The target is a DUF3224 domain-containing protein. Its site spans several β-strands and nearby loops, mixing hydrophobic side chains with charged ones.

Target sequence: MGRGTTATGTFELTSFQPEAIDEAPGAALGRVVITKVFTGDLAGESTVHMSSVMDVEGAPAAYVAVERFTGELAGRKGSFVFLHCAPGTAGEELAIRVVAGTGTDELAGITGSLDITRTEDGGHTYVLDYILG

The starting design is an 82-residue minibinder: SMKLKDILRLIGEIIRANKNASIDKIEELILEFLKEVSPPGDFKVERKGDSAMGYFRGEPAFYVEQNDSGVFIYFDLDEIPI

Predicted starting complex, target first:
Amino acid sequence: MGRGTTATGTFELTSFQPEAIDEAPGAALGRVVITKVFTGDLAGESTVHMSSVMDVEGAPAAYVAVERFTGELAGRKGSFVFLHCAPGTAGEELAIRVVAGTGTDELAGITGSLDITRTEDGGHTYVLDYILG
Amino acid sequence: SMKLKDILRLIGEIIRANKNASIDKIEELILEFLKEVSPPGDFKVERKGDSAMGYFRGEPAFYVEQNDSGVFIYFDLDEIPI
Repeated sequence: MGRGTTATGTFELTSFQPEAIDEAPGAALGRVVITKVFTGDLAGESTVHMSSVMDVEGAPAAYVAVERFTGELAGRKGSFVFLHCAPGTAGEELAIRVVAGTGTDELAGITGSLDITRTEDGGHTYVLDYILG
Repeated sequence: SMKLKDILRLIGEIIRANKNASIDKIEELILEFLKEVSPPGDFKVERKGDSAMGYFRGEPAFYVEQNDSGVFIYFDLDEIPI
């Protein structure tokens, strides 16, 4: 069993592309594709496939997403998938985990969890705790 | 100065206060608001048909569209911890 390692850095959203909205009384469901660029220990790009729940005012209330990262993690080349679950309004309920079995190349066997933070000036920081299996 | 999260929340309030307006009018109101509360060049708004994308320092920050029923749909990307 490997010991956990911490990776840190920043990311930026590079696109936000709503694709479909299922409107009905009580809530709307959105499907959005988002792209990101990562800097730091993660160096690469990702594509997010988000399904969102929007309240009656059109504001996001909850979401789930799958996100494929491709690039390097601490110099190791490969790709893997994050799973997001955000069932509420506050970040305290957000859970992002590496989906076991999705690592490729030098990242084969990766597992872990991701914490993300929005800074006051709108930036994004992350902390990935991971194990290479 | 006004924080990004407050700017994006207030854009949502502008949209909700003008539910019967056209997307043209909504865009106009957003642009005037941004001129009052943000340094020149921090925001860029790009219009495409019935939608508009707002960028803060080059990064997507908000999105608004008007559907076929005239209802506005607003994404405040500060409220989505993605």

All structures and binding effects here are computed estimates, untested by experiment. Each round makes changes to the working design, the best binder so far.

Do Y63F and D78N make the binder less sticky toward the target? No, it is predicted to be about equally sticky, so the start remains the working design. On the binder's third strand, F63 rests against target F16 and P18 just as tyrosine does, suggesting the hydroxyl is dispensable. In the binder's C-terminal loop, N78 gives up a salt bridge to target R118, with no evident net cost.

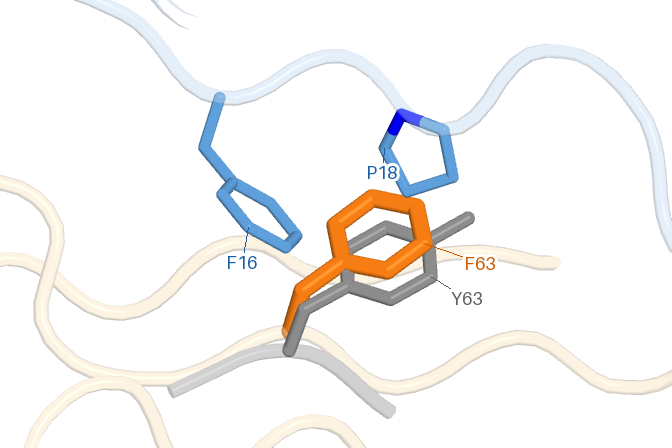
Y63F beside target F16 and P18, with the old side chain gray, the new one orange and target residues blue. These views use one predicted model apiece and draw its polar contacts as dashes; the text goes by what most predictions agree on, which may be fewer bonds.

Would the D78Y variant be a stronger or a weaker candidate? Stronger, the prediction says, and it becomes the working design. Tyrosine trades the salt bridge with target R118 for a backbone hydrogen bond while still lying against that residue. A broad ring can pair well with arginine's flat, charged end, which may outweigh the lost charge pairing.

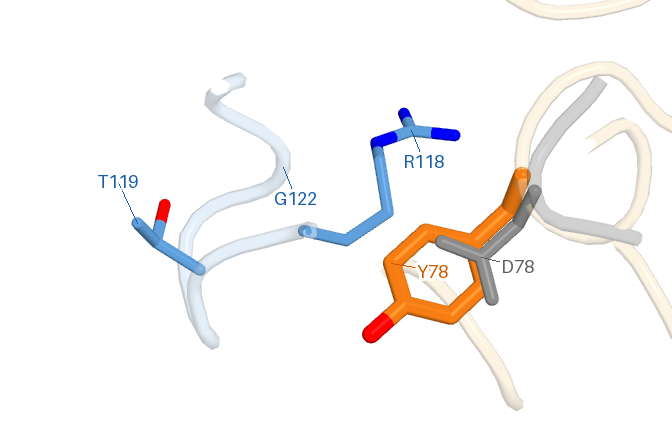
D78Y with target R118, T119 and G122.

How would E79D and I82F affect engagement with the target? They weaken it in the model and are dropped. The shorter D79 only grazes target A59. At the binder's tip, F82 fills the same hydrophobic patch as isoleucine, around target I34 and V48, but loses a backbone hydrogen bond to target K36. Binder P81 also loses its bond to target Y63, so the bulkier ring may be unseating the loop.

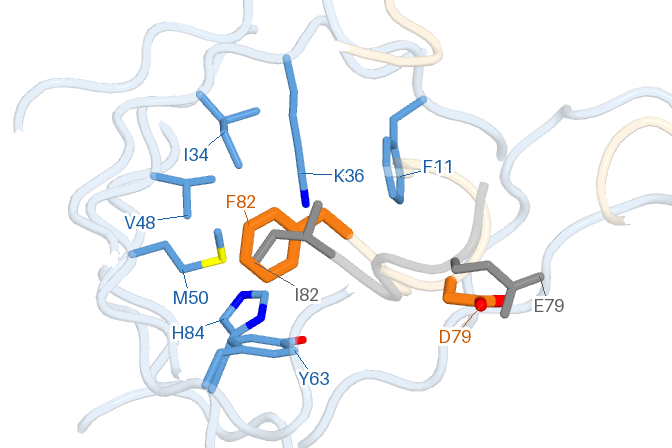
I82F and E79D, shown with target I34, K36, V48, Y63 and H84.

Which way does affinity move with M53R and E59Q? Sharply downward, by prediction. On the binder's second strand, M53 lies against the target's F16, whereas arginine makes hydrogen bonds to that residue's backbone and to target Q17. On the third strand, Q59 keeps glutamate's bond to the target's L13 backbone but loses the one to its H124. The binder shifts, and either change could be responsible.

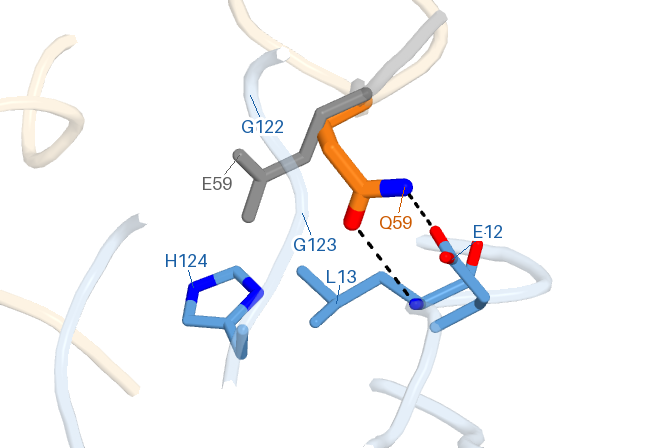
E59Q near target E12, L13 and H124, with the old binder laid onto the new pose.

Is the binder less sticky with R16Q and L77F? Yes, it is predicted to be much less so. In the first helix, Q16 loses arginine's hydrogen bond to the backbone of target V56. In the C-terminal loop, F77 preserves leucine's contacts with target F16 and R118, but its neighbors D76 and Y78 lose backbone bonds to target G58 and R118, respectively. The larger ring may fit only at their expense.

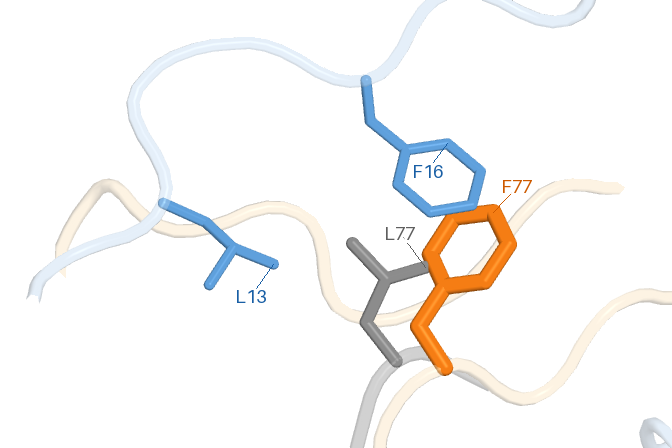
L77F beside target L13 and F16.

Would Y63R with Y78F make a stronger or a weaker candidate? Far weaker, as modeled. No reliable bound arrangement emerges, so there are no new contacts to read. Putting a charge where the binder's ring meets target F16 and P18 is a plausible problem, though its effect cannot be separated from removing the hydroxyl of binder Y78.

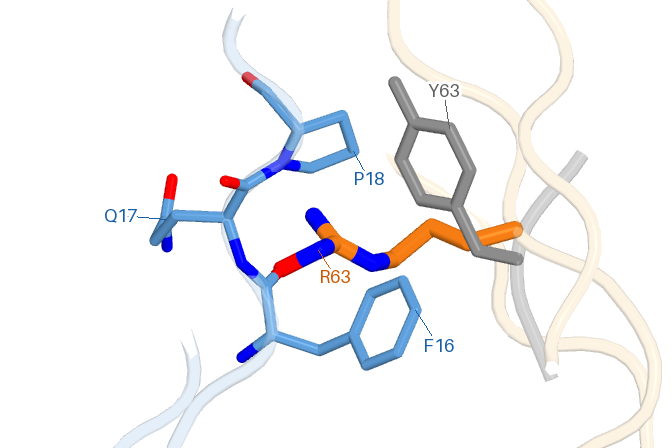
Y63R with target F16, Q17 and P18.

What do E65D and F75G do to engagement? They are expected to weaken it greatly. Binder residue 65 only brushes target I21 in either form. F75, on the fourth strand, nestles among target F16, I21, V32 and M54, while glycine holds on to nothing and the binder moves. Stripping the cover from that hydrophobic surface is the likelier cause.

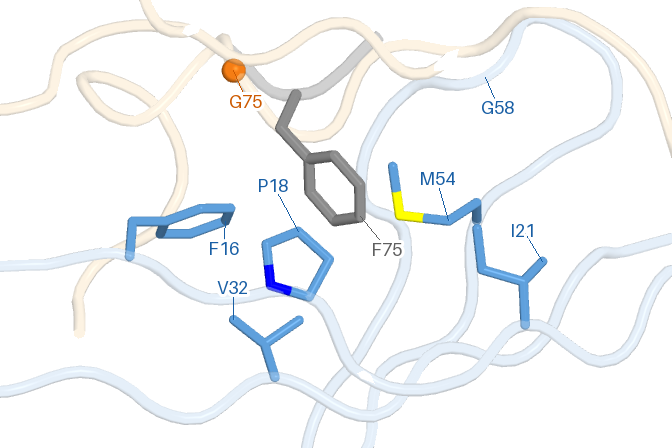
F75G among target F16, I21, V32 and M54.

In which direction do F75Y and P81I take affinity? Upward in the prediction, and both join the working design. Y75 keeps most of phenylalanine's packing, adds the target's M50 and P60, and hydrogen-bonds to its S52. A serine amid greasy residues offers a natural partner for tyrosine's hydroxyl. In the loop, I81 retains the backbone bond to target Y63 while its side chain settles against target L94 and I116. Either change, or both, could supply the gain.

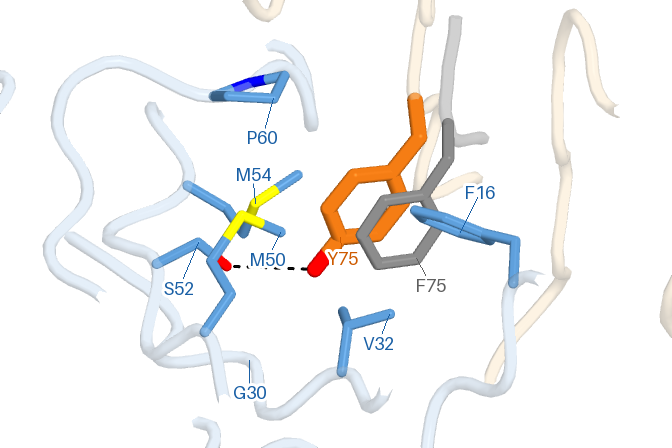
F75Y with target F16, V32, M50, S52 and M54.

Does the binder lose stickiness with Y63F and Y75V? Yes, a great deal, according to the model. Valine makes a backbone bond to target G58 but forfeits the ring's packing and the bond to target S52. The binder shifts, and its F63 keeps only target P18. Since Y63F appears harmless in the first round, the small side chain at 75 is the main suspect.

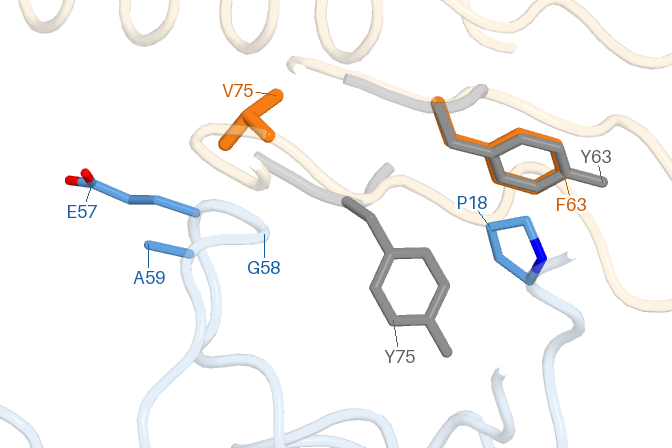
Y75V and Y63F near target P18 and G58, with the old binder overlaid on the new pose.

Is the L4N variant a stronger or a weaker prospect? Much weaker, by prediction. Leucine, in the first helix, only skims the target's E120 to G122. Asparagine gains a hydrogen bond to the backbone of target D121, yet elsewhere binder E59 loses target H124 and binder Y63 loses target F16. The local contacts do not explain the drop; perhaps leucine helps hold the binder's own fold in shape.

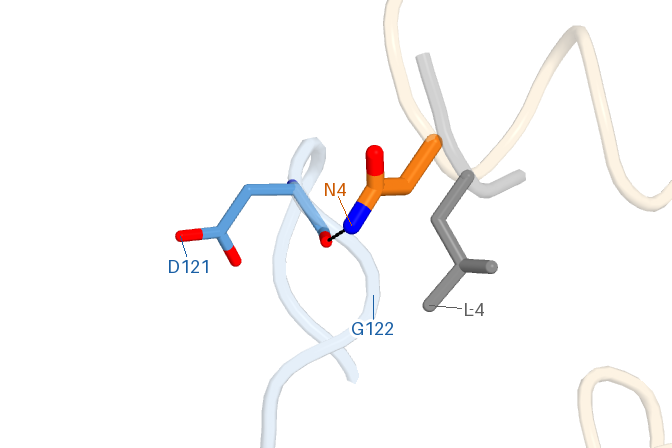
L4N beside target D121 and G122, with the old binder laid onto the new pose.

How does E59T alter engagement? It weakens the modeled interaction. Glutamate lies along target E12 and L13, hydrogen-bonding to that leucine's backbone and to target H124. Threonine makes neither bond and scarcely reaches the surface, so it is probably too short for the job.

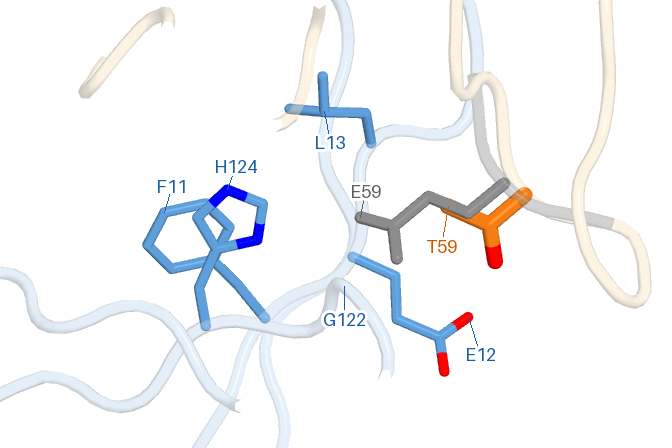
E59T with target E12, L13 and H124.

Where does affinity go with I73M and I82E? Steeply downward, the model predicts. On the fourth strand, M73 leaves target I21 and M54 for target G58. At the tip, E82 abandons isoleucine's seat against target I34, V48 and M50, along with the backbone bond to target K36, and the binder repositions. Burying a carboxylate in that patch would be costly, though both changes may contribute.

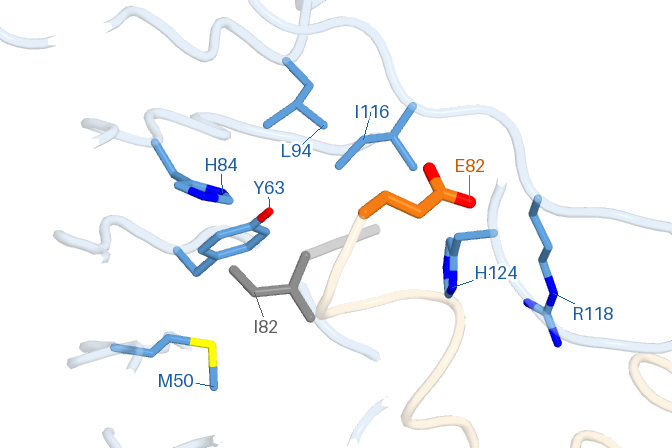
I82E near target M50, Y63, H84 and L94.

Do R57H and E59H leave the binder less sticky? Yes, its predicted grip loosens. Binder loop position 57 hardly touches the target before or after. H59 sits against target G122 and G123, giving up both of glutamate's hydrogen bonds. The echo of E59T suggests that these bonds matter.

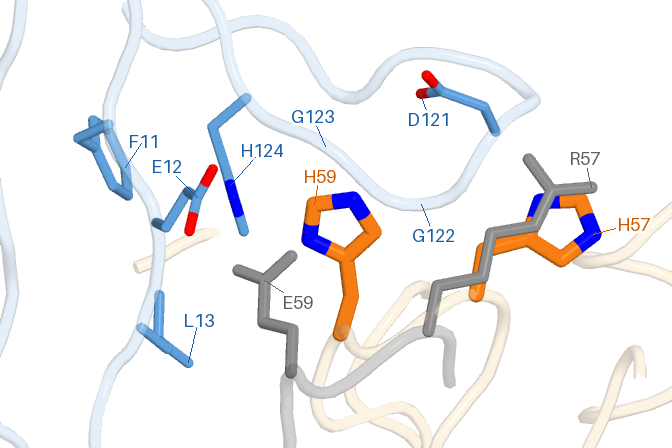
E59H and R57H with target L13, D121, G122 and H124.

Would R16K give a stronger or a weaker candidate? Neither; it is predicted to be about equivalent, and the working design keeps arginine. Both side chains reach from the helix to target E57. Lysine adds a salt bridge, but such pairs often yield little when water competes for them.

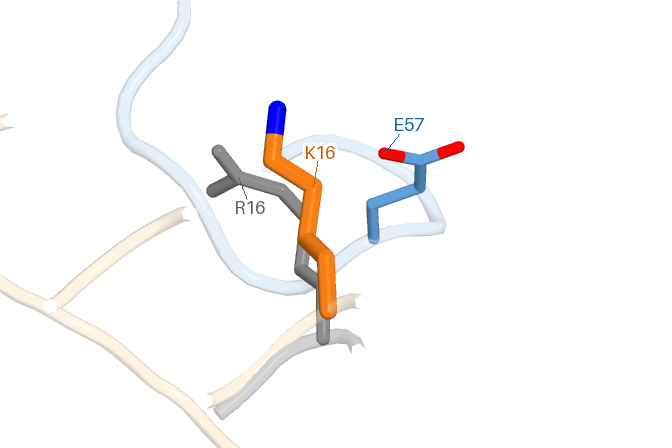
R16K beside target E57.

How would engagement respond to E59D and L77Y? It weakens greatly in the model. The shorter D59 still bonds to target H124 and pairs with target R118, but no longer holds the target's L13 backbone. Y77 spreads onto target P18, V32 and M54 while losing its backbone bond to target R118. The binder shifts, so these new contacts seem to come at the cost of the overall fit.

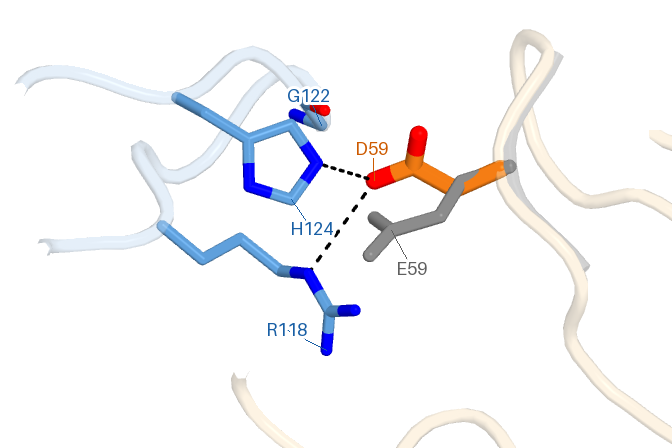
E59D near target R118, G122 and H124, with the old binder overlaid on the new pose.

Which way do I73W and L77Y push affinity? Far downward, as computed. W73 adds target E23 and A28 to isoleucine's contacts, and Y77 keeps those of leucine. However, binder Y75 loses its hydrogen bond to target S52, and binder Y78 loses one to the backbone of target T119. Extra bulk may be nudging these tyrosines out of position.

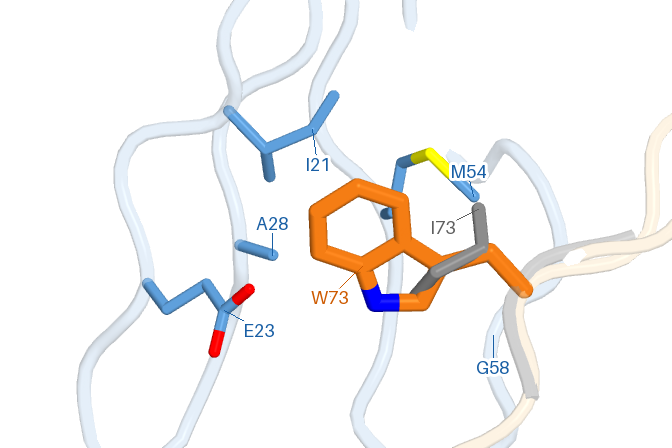
I73W among target I21, E23, A28 and M54.

With P60N and L77F, does the binder become less sticky? Yes, far less, by prediction. Proline on the third strand lies across target L13, S15 and F16; asparagine keeps only the first, adding a backbone bond to target R118. Next door, binder E59 loses its bond to target L13. F77 again matches leucine's contacts, so its share of the damage is unclear.

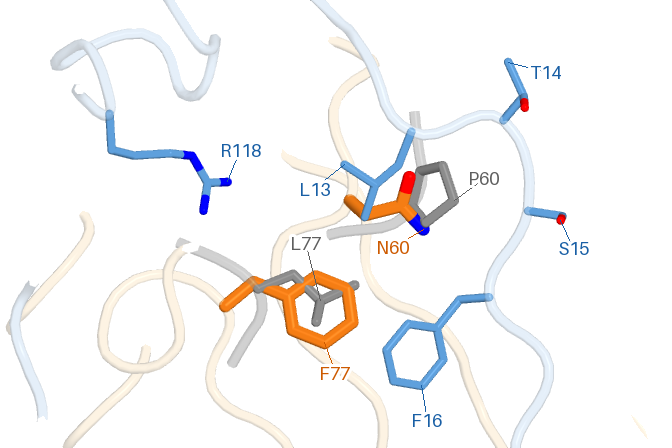
P60N and L77F with target L13, S15, F16 and R118.

Would N67L and I80L make a stronger or a weaker candidate? Stronger, the model suggests, and both are kept. On the third strand, L67 gives up a hydrogen bond to target E23 but still lies against it and reaches target I21, while binder S69 takes over the bonding. In the loop, L80 stays on target Y63 and exchanges the target's P60 for its M50 and T89. Better hydrophobic fit at either position could explain the gain.

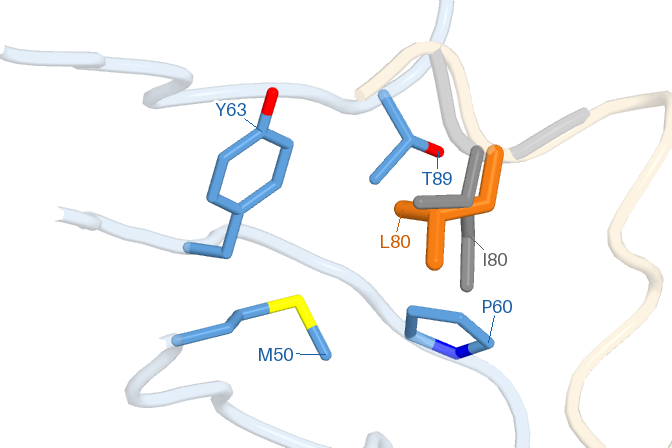
I80L with target M50, P60, Y63 and T89.

The best design overall carries N67L, F75Y, D78Y, I80L and P81I, and is predicted to bind far better than the start: SMKLKDILRLIGEIIRANKNASIDKIEELILEFLKEVSPPGDFKVERKGDSAMGYFRGEPAFYVEQLDSGVFIYYDLYELII

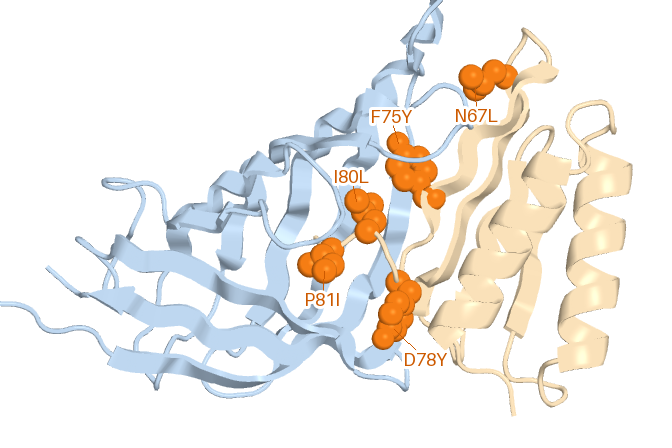
The final complex, with the target pale blue, the binder pale orange and side chains that differ from the start as orange spheres.

The predictions favor a binder that covers the target's hydrophobic strands while meeting a few precise hydrogen bonds. Binder position 75 wants an aromatic ring against target F16, V32 and M54, with tyrosine also reaching target S52. The binder's M53, P60, L77 and a ring at 63 surround target F16. Glutamate at 59 spans the target's L13 backbone and H124, and tyrosine at 78 suits target R118 better than aspartate does. Leucine at 67 and 80 and isoleucine at 73, 81 and 82 complete the packing, while position 16 accepts arginine or lysine.

The models disfavor shrinking binder position 75, replacing E59, and putting asparagine in place of L4. They also disfavor charges at 53, 63 or 82 and large rings at 73, 77 or 82, although all of these, like the changes at 75, come from paired changes. Aliphatic side chains that leave neighboring hydrogen bonds intact tend to fare better here than bulkier ones that simply touch more of the target.